# Nanobody variants against an actinomycete nucleotidyl transferase domain

The target is a polymerase nucleotidyl transferase domain-containing protein from Actinomycetes, possibly a single domain of it. The site spans a helical face bearing aromatic and charged side chains, the adjacent strands and nearby loops.

Target sequence: MHEVVESKRHEVELLCRELSVRRLDVFGSAVGDAFDAESSDLDVLVEFGEAAGVDYFDHYFSLKEGLERIFGRSVDVVTVSSIKNPYFKKDVMRTREALYAA

Starting nanobody (VHH) sequence: QLQLVESGGGLVQPGGSLRLSCEASGFTVSINDMGWYRQAPGKQRELVAFIQRYGITLYADSVKGRFTISRDNAKNTVYLQMNSLRPEDTAIYYCAKYLKVKGPDIPPKTVYWGKGTPVTVSS

Co-folded model of the target and the binder:
Amino acid sequence: MHEVVESKRHEVELLCRELSVRRLDVFGSAVGDAFDAESSDLDVLVEFGEAAGVDYFDHYFSLKEGLERIFGRSVDVVTVSSIKNPYFKKDVMRTREALYAA
Amino acid sequence: QLQLVESGGGLVQPGGSLRLSCEASGFTVSINDMGWYRQAPGKQRELVAFIQRYGITLYADSVKGRFTISRDNAKNTVYLQMNSLRPEDTAIYYCAKYLKVKGPDIPPKTVYWGKGTPVTVSS
């Protein structure tokens, strides 16, 4: 996990508790050596808790915007339950690294 | 220059279907987050369907199971298939592009809008 991401772990934990996130992982370039601290978008995989049934859009965008504020870059938020492509799912699960777990 | 051109709106009876199209220029749809919003008279604009660049889709509860967002990357176009239409679906429908965020000062949520296409569901 790139230092730019790791250095923000505490701020991410506070946001995730506030939004009832069960688990948040990074995947893609932020896990490997390909991450460019100046230009790379951040890819995250999220599992929301049971609260997701009330207003899913608000939780999704609050998390996205909060992470973008923390990291100063665009963040792609992927929900585990939304992945339909089995090859994409396998690749994400193979490369993910935990940033937060409740 | 970014452009979003919506089409496919019109008058339809309850229970009917419409397919909205949004042709994008000035950017590549397949690598951006895109959405459909709607605004009924006297109401605030609300998100109804969202597609991430990875192809993952999200829907408002009010349209889930009836509306389907999709895209055709070769045509640089986003679609909204609306089935089982109801009078409460009457609104102007807007295609939207989520703006990329860069830098330490992050503005509030920013979305680039098309001109909209009106949809009326009435007997």

Numbering is sequential along each chain and follows no antibody scheme. All structures and effects described here are computed predictions, not measurements.

At the start, the binder's CDR2 loop lies across target Tyr56, Phe57, Tyr60 and Phe61 and reaches the strand residues Asp43, Asp76, Val77 and Val78. CDR3 meets the target between Phe61 and Ser74, and at Asp41. Each step makes one or more swaps in the parent sequence, meaning the best design so far, and is compared with it.

## CDR3 and CDR2 along the helical face

In step 1, the model suggests that p.Val101Ile has little effect on recognition of the target, so the parent sequence stays. Like valine, isoleucine at this CDR3 position rests against target Glu68 and Arg73. Backbone-to-backbone hydrogen bonds with target Ser74 and Gly72 drop out, with no evident net cost.

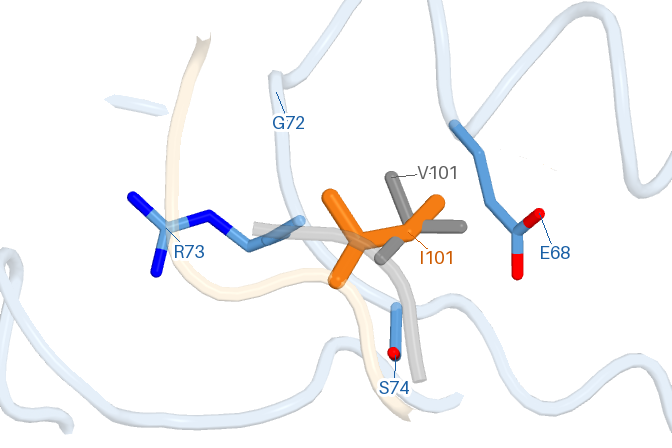
The p.Val101Ile swap, with the old side chain in gray, the new one in orange and target Glu68, Gly72, Arg73 and Ser74 in blue. These views use one predicted model apiece and draw its polar contacts as dashes; only those that persist from model to model count as bonds in the text.

Step 2, p.Ile56Leu + p.Tyr98Leu, seems binding-neutral in the prediction and is not kept. In CDR2, Leu56 retains target Ser82 and trades Val78 for Tyr60. In CDR3, Tyr98 lies against target Phe61 and Lys64, whereas leucine only grazes Phe61. Either the ring contributes little or the swaps offset each other.

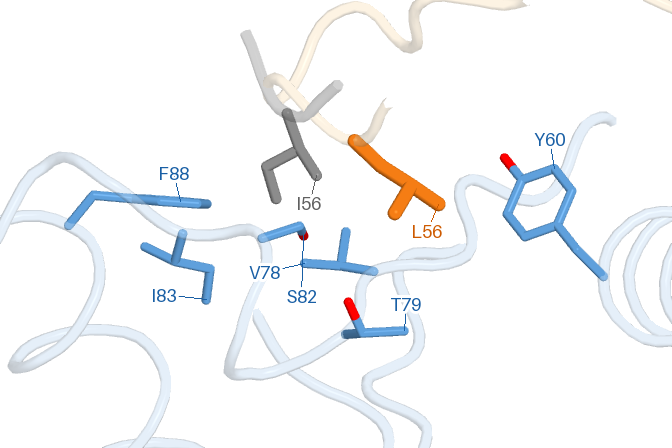
The p.Ile56Leu swap near target Tyr60, Val78 and Ser82.

The binder with p.Leu58Tyr, in step 3, is expected to bind less avidly than the parent sequence. This CDR2 leucine sits among target Tyr56, Phe57 and Tyr60. The variant cannot be placed reliably, so crowding by the larger ring is only an inference.

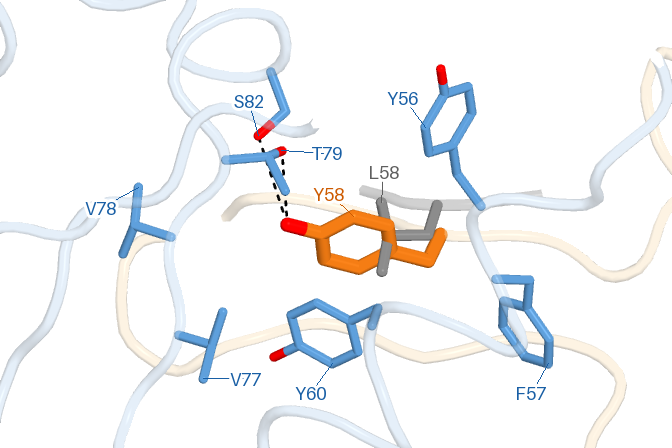
The p.Leu58Tyr swap beside target Tyr56, Phe57 and Tyr60.

In step 4, the model suggests that p.Gln52Trp greatly hinders recognition. Gln52, in CDR2, hydrogen-bonds to target Tyr60 and the backbone of Val77. No dependable structure emerges with tryptophan, whose bulky ring probably cannot reproduce the bonding of an amide.

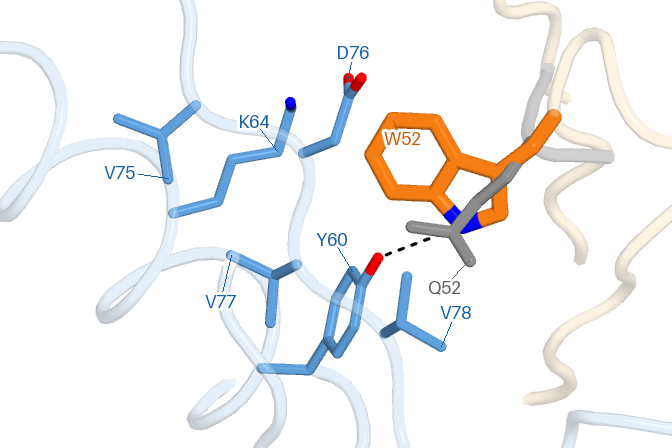
The p.Gln52Trp swap with target Tyr60, Asp76 and Val77.

Step 5, p.Leu58Val, seems to help predicted binding greatly, and the variant becomes the parent sequence. Valine keeps leucine's contacts with target Tyr56, Phe57 and Tyr60 and adds Phe61. Elsewhere, binder Val101 gains packing against target Ser74, while binder Gln52 loses its bond to target Tyr60. A shorter, branched side chain may let the aromatic face settle closer.

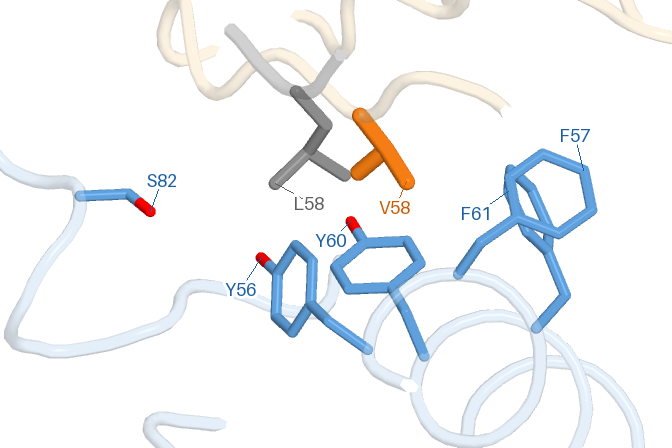
The p.Leu58Val swap among target Tyr56, Phe57, Tyr60 and Phe61.

## CDR2 at the strands and aromatic patch

With p.Tyr54Gly, in step 6, the binder is expected to bind far less avidly than the parent sequence. Tyr54 of CDR2 nestles against target Phe27, Asp43, Asp76, Val78 and Phe88 and hydrogen-bonds to Asp43. Glycine has no side chain to do either job, a likely reason the variant finds no convincing placement.

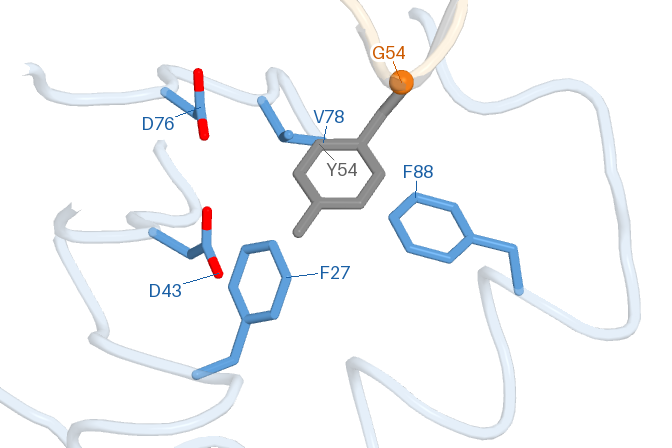
The p.Tyr54Gly variant overlaid on the parent pose, with target Phe27, Asp43 and Phe88.

In step 7, modelling suggests that p.Val58Phe strongly hinders recognition. Although larger than valine, phenylalanine touches only target Phe57 and Tyr60, giving up Tyr56 and Phe61. Binder Tyr54 also parts from target Phe27. Together with the tyrosine result, this implies that position 58 has too little room for a ring.

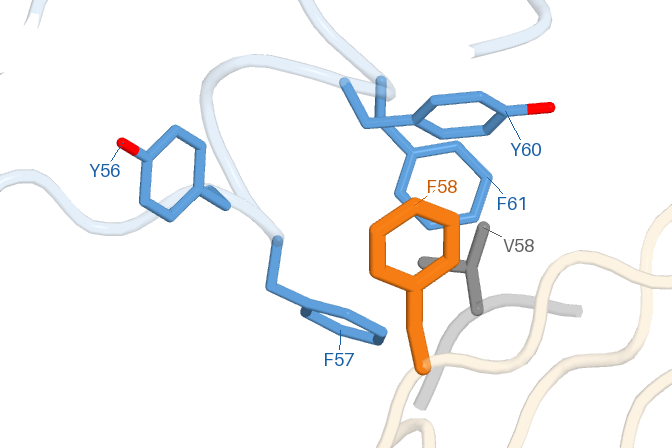
The p.Val58Phe swap against target Tyr56, Phe57, Tyr60 and Phe61.

Step 8, p.Tyr54Ile, seems to hurt predicted binding badly and leaves the binder's position uncertain. Isoleucine lacks both the flat ring and the hydroxyl that can bond to target Asp43, so hydrophobicity alone appears insufficient here.

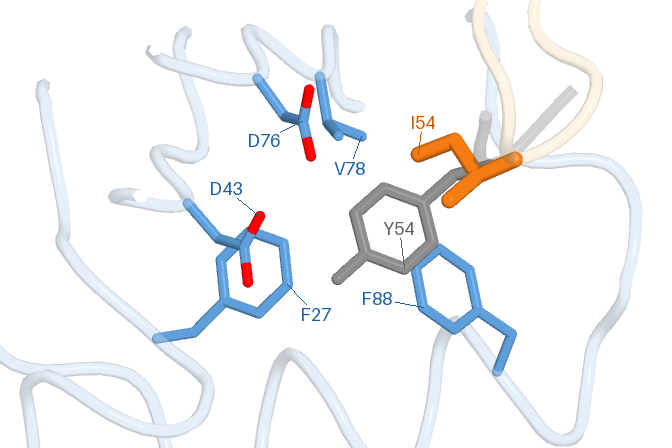
The p.Tyr54Ile swap near target Asp43, Val78 and Phe88.

The binder with p.Phe50Tyr + p.Arg53Pro, in step 9, is predicted to bind far less avidly. In the parent CDR2, Phe50 leans on target Tyr60 and Phe61, and Arg53 forms a salt bridge with target Asp76. The variant has no trustworthy structure. A buried hydroxyl, the lost charge or proline's backbone restraint could each be responsible.

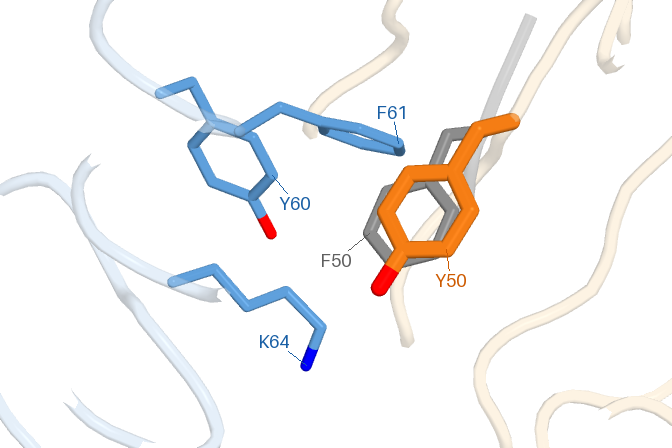
The p.Phe50Tyr swap beside target Tyr60, Phe61 and Lys64.

In step 10, the model suggests that p.Thr57Ser + p.Pro107Arg severely hinders recognition. Thr57 in CDR2 only brushes target Tyr56, and Pro107 in CDR3 only brushes target Glu68. These contacts do not explain the loss, and the variant's placement is unresolved. Either residue might help to hold its loop in shape.

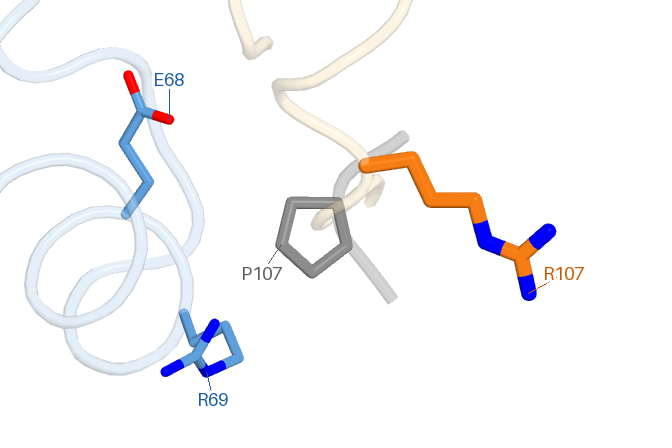
The p.Pro107Arg swap overlaid on the parent pose, with target Glu68 and Arg69.

Step 11, p.Tyr54His, appears to hurt computed binding greatly. Histidine hydrogen-bonds to target Asp43 and Asp76 and still meets Phe88, but loses tyrosine's contacts with Phe27 and Val78. The added polar bond apparently cannot make up for the smaller ring's reduced hydrophobic reach.

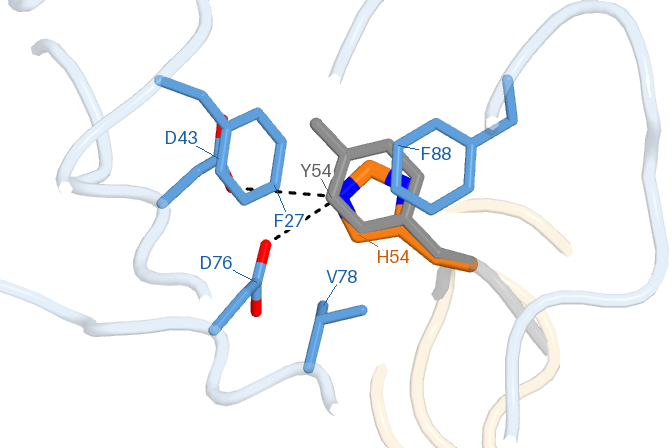
The p.Tyr54His swap with target Phe27, Asp43, Asp76, Val78 and Phe88.

## The target's loops and neighbouring strands

The binder with p.Lys102Arg, in step 12, is expected to bind more avidly and becomes the parent sequence. At this CDR3 position, lysine skims target Gly72, and arginine only skims Ser39 and Gly72. However, binder Pro108 now rests on target Glu65 and Glu68, while binder Arg53 loses its salt bridge with target Asp76. The benefit may be indirect, through a reseating of CDR3.

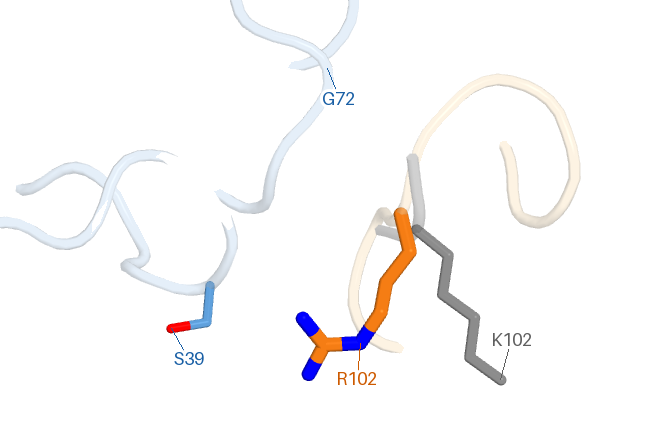
The p.Lys102Arg swap near target Ser39 and Gly72.

In step 13, the model suggests that p.Tyr54His greatly hinders recognition in this new background too. Histidine now reaches target Asp76, Val78 and Phe88, but misses Phe27 and the bond to Asp43. Binder Arg53 regains salt bridges to both aspartates without rescuing the design. Both histidine variants lose target Phe27, which hints that this contact matters.

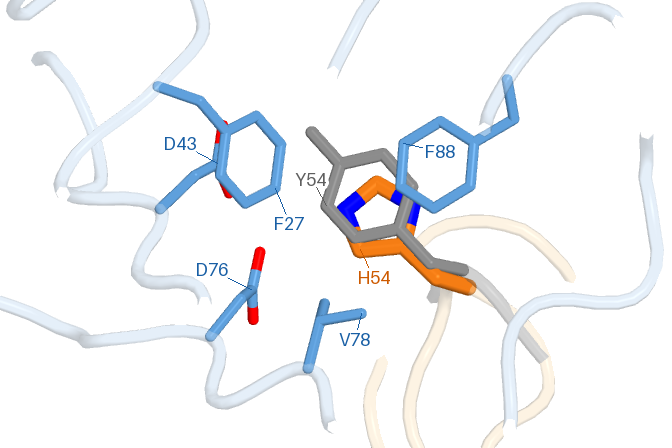
The p.Tyr54His swap among target Phe27, Asp43, Asp76, Val78 and Phe88.

Step 14, p.Tyr54Glu, seems to hurt predicted binding severely and yields no reliable complex. Glutamate removes the ring that meets target Phe27 and Phe88, and its negative charge would probably be repelled by target Asp43 and Asp76.

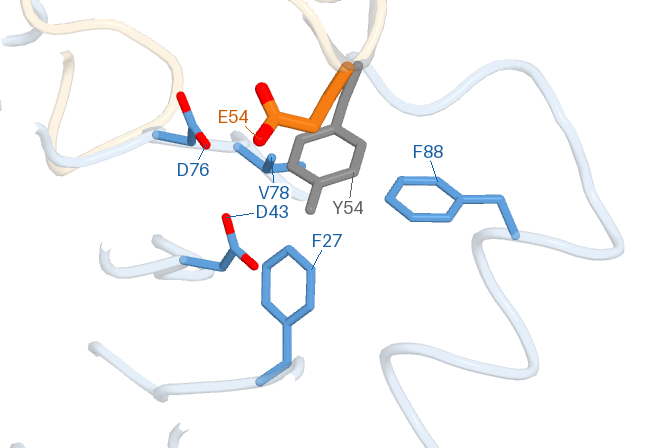
The p.Tyr54Glu variant overlaid on the parent pose, with target Asp43, Asp76 and Phe88.

With p.Gly103Asn, in step 15, the binder is expected to bind far less avidly than the parent sequence. Gly103 in CDR3 makes a backbone-to-backbone hydrogen bond with target Gly72, which asparagine scarcely contacts. Binder Val101 also loses its packing against target Glu68 and Ser74, although binder Arg102 gains a bond to the backbone of target Ser39. Glycine may permit a turn that asparagine distorts.

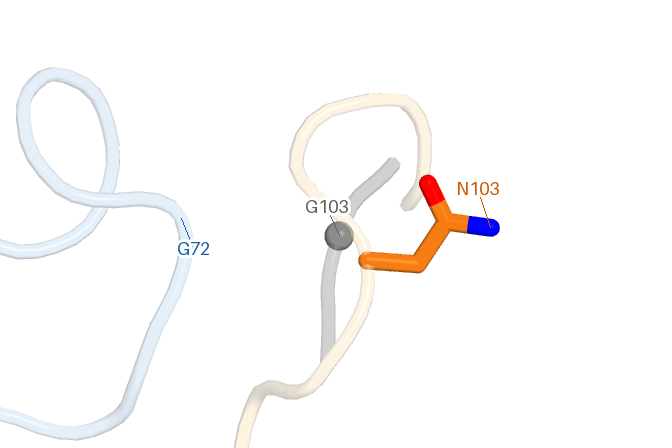
The p.Gly103Asn swap beside target Gly72.

## Between the strand edge and the helices

In step 16, modelling suggests that p.Ile56Ala strongly hinders recognition. Ile56 of CDR2 covers target Val78 and Ser82, and the alanine variant cannot be positioned with confidence. Since leucine is tolerated in the paired swap of step 2, a methyl group is probably just too small.

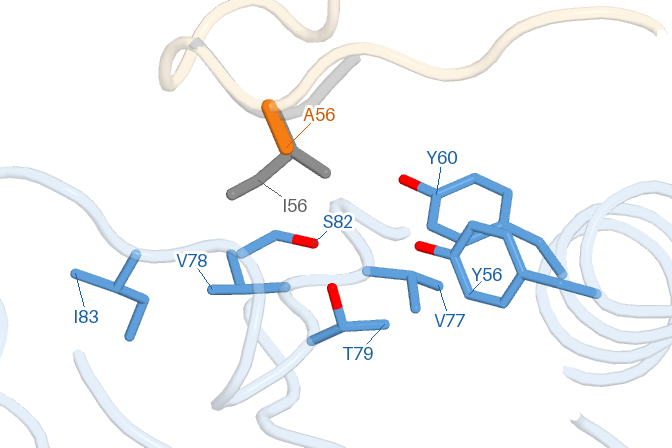
The p.Ile56Ala variant overlaid on the parent pose, with target Tyr60, Val78 and Ser82.

Step 17, p.Gln52Asn + p.Lys109Gly, seems to help predicted binding and is carried forward. Asn52 keeps glutamine's bond to the backbone of target Val77 and restores the one to target Tyr60, which binder Ile56 now also touches. In CDR3, Gly109 gives up most of lysine's contact with target Glu65. The shorter amide may fit better, but neither swap is tested alone, so the gain belongs to the pair.

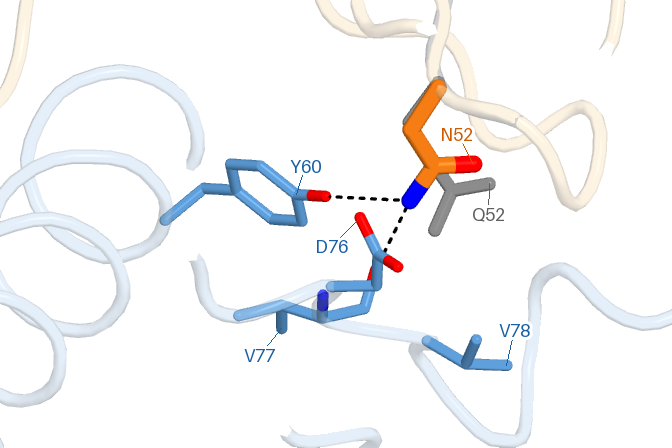
The p.Gln52Asn swap with target Tyr60, Asp76, Val77 and Val78.

## The interface as a whole

The best design carries p.Gln52Asn + p.Leu58Val + p.Lys102Arg + p.Lys109Gly. It ranks far above the start, and its interface is predicted with confidence.

Final sequence: QLQLVESGGGLVQPGGSLRLSCEASGFTVSINDMGWYRQAPGKQRELVAFINRYGITVYADSVKGRFTISRDNAKNTVYLQMNSLRPEDTAIYYCAKYLKVRGPDIPPGTVYWGKGTPVTVSS

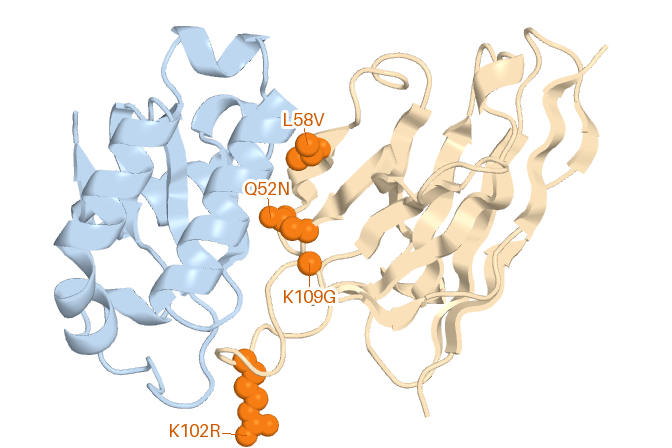
The final complex, with the target in pale blue, the binder in pale orange and side chains that differ from the start as orange spheres.

The predictions favor a binder anchored through CDR2. Tyr54 combines aromatic packing with a hydrogen bond to target Asp43, and every replacement tried fares far worse. A compact valine at 58 suits the target's aromatic face, alongside binder Leu47 and Phe50. Position 56 appears to need a sizeable aliphatic side chain, and position 52 an amide that reaches the backbone of target Val77.

In CDR3, the predictions favor valine or isoleucine at 101, arginine over lysine at 102, and glycine at 103 against target Gly72. Binder Asp33 and Lys100 form modelled salt bridges with target Lys64 and Asp41, respectively, though no swap tests their value.

The predictions argue against rings at binder positions 52 and 58, a smaller or acidic residue at 54, alanine at 56 and asparagine at 103. They also favor leaving binder Phe50, Arg53, Thr57 and Pro107 in place, although that evidence comes only from paired swaps.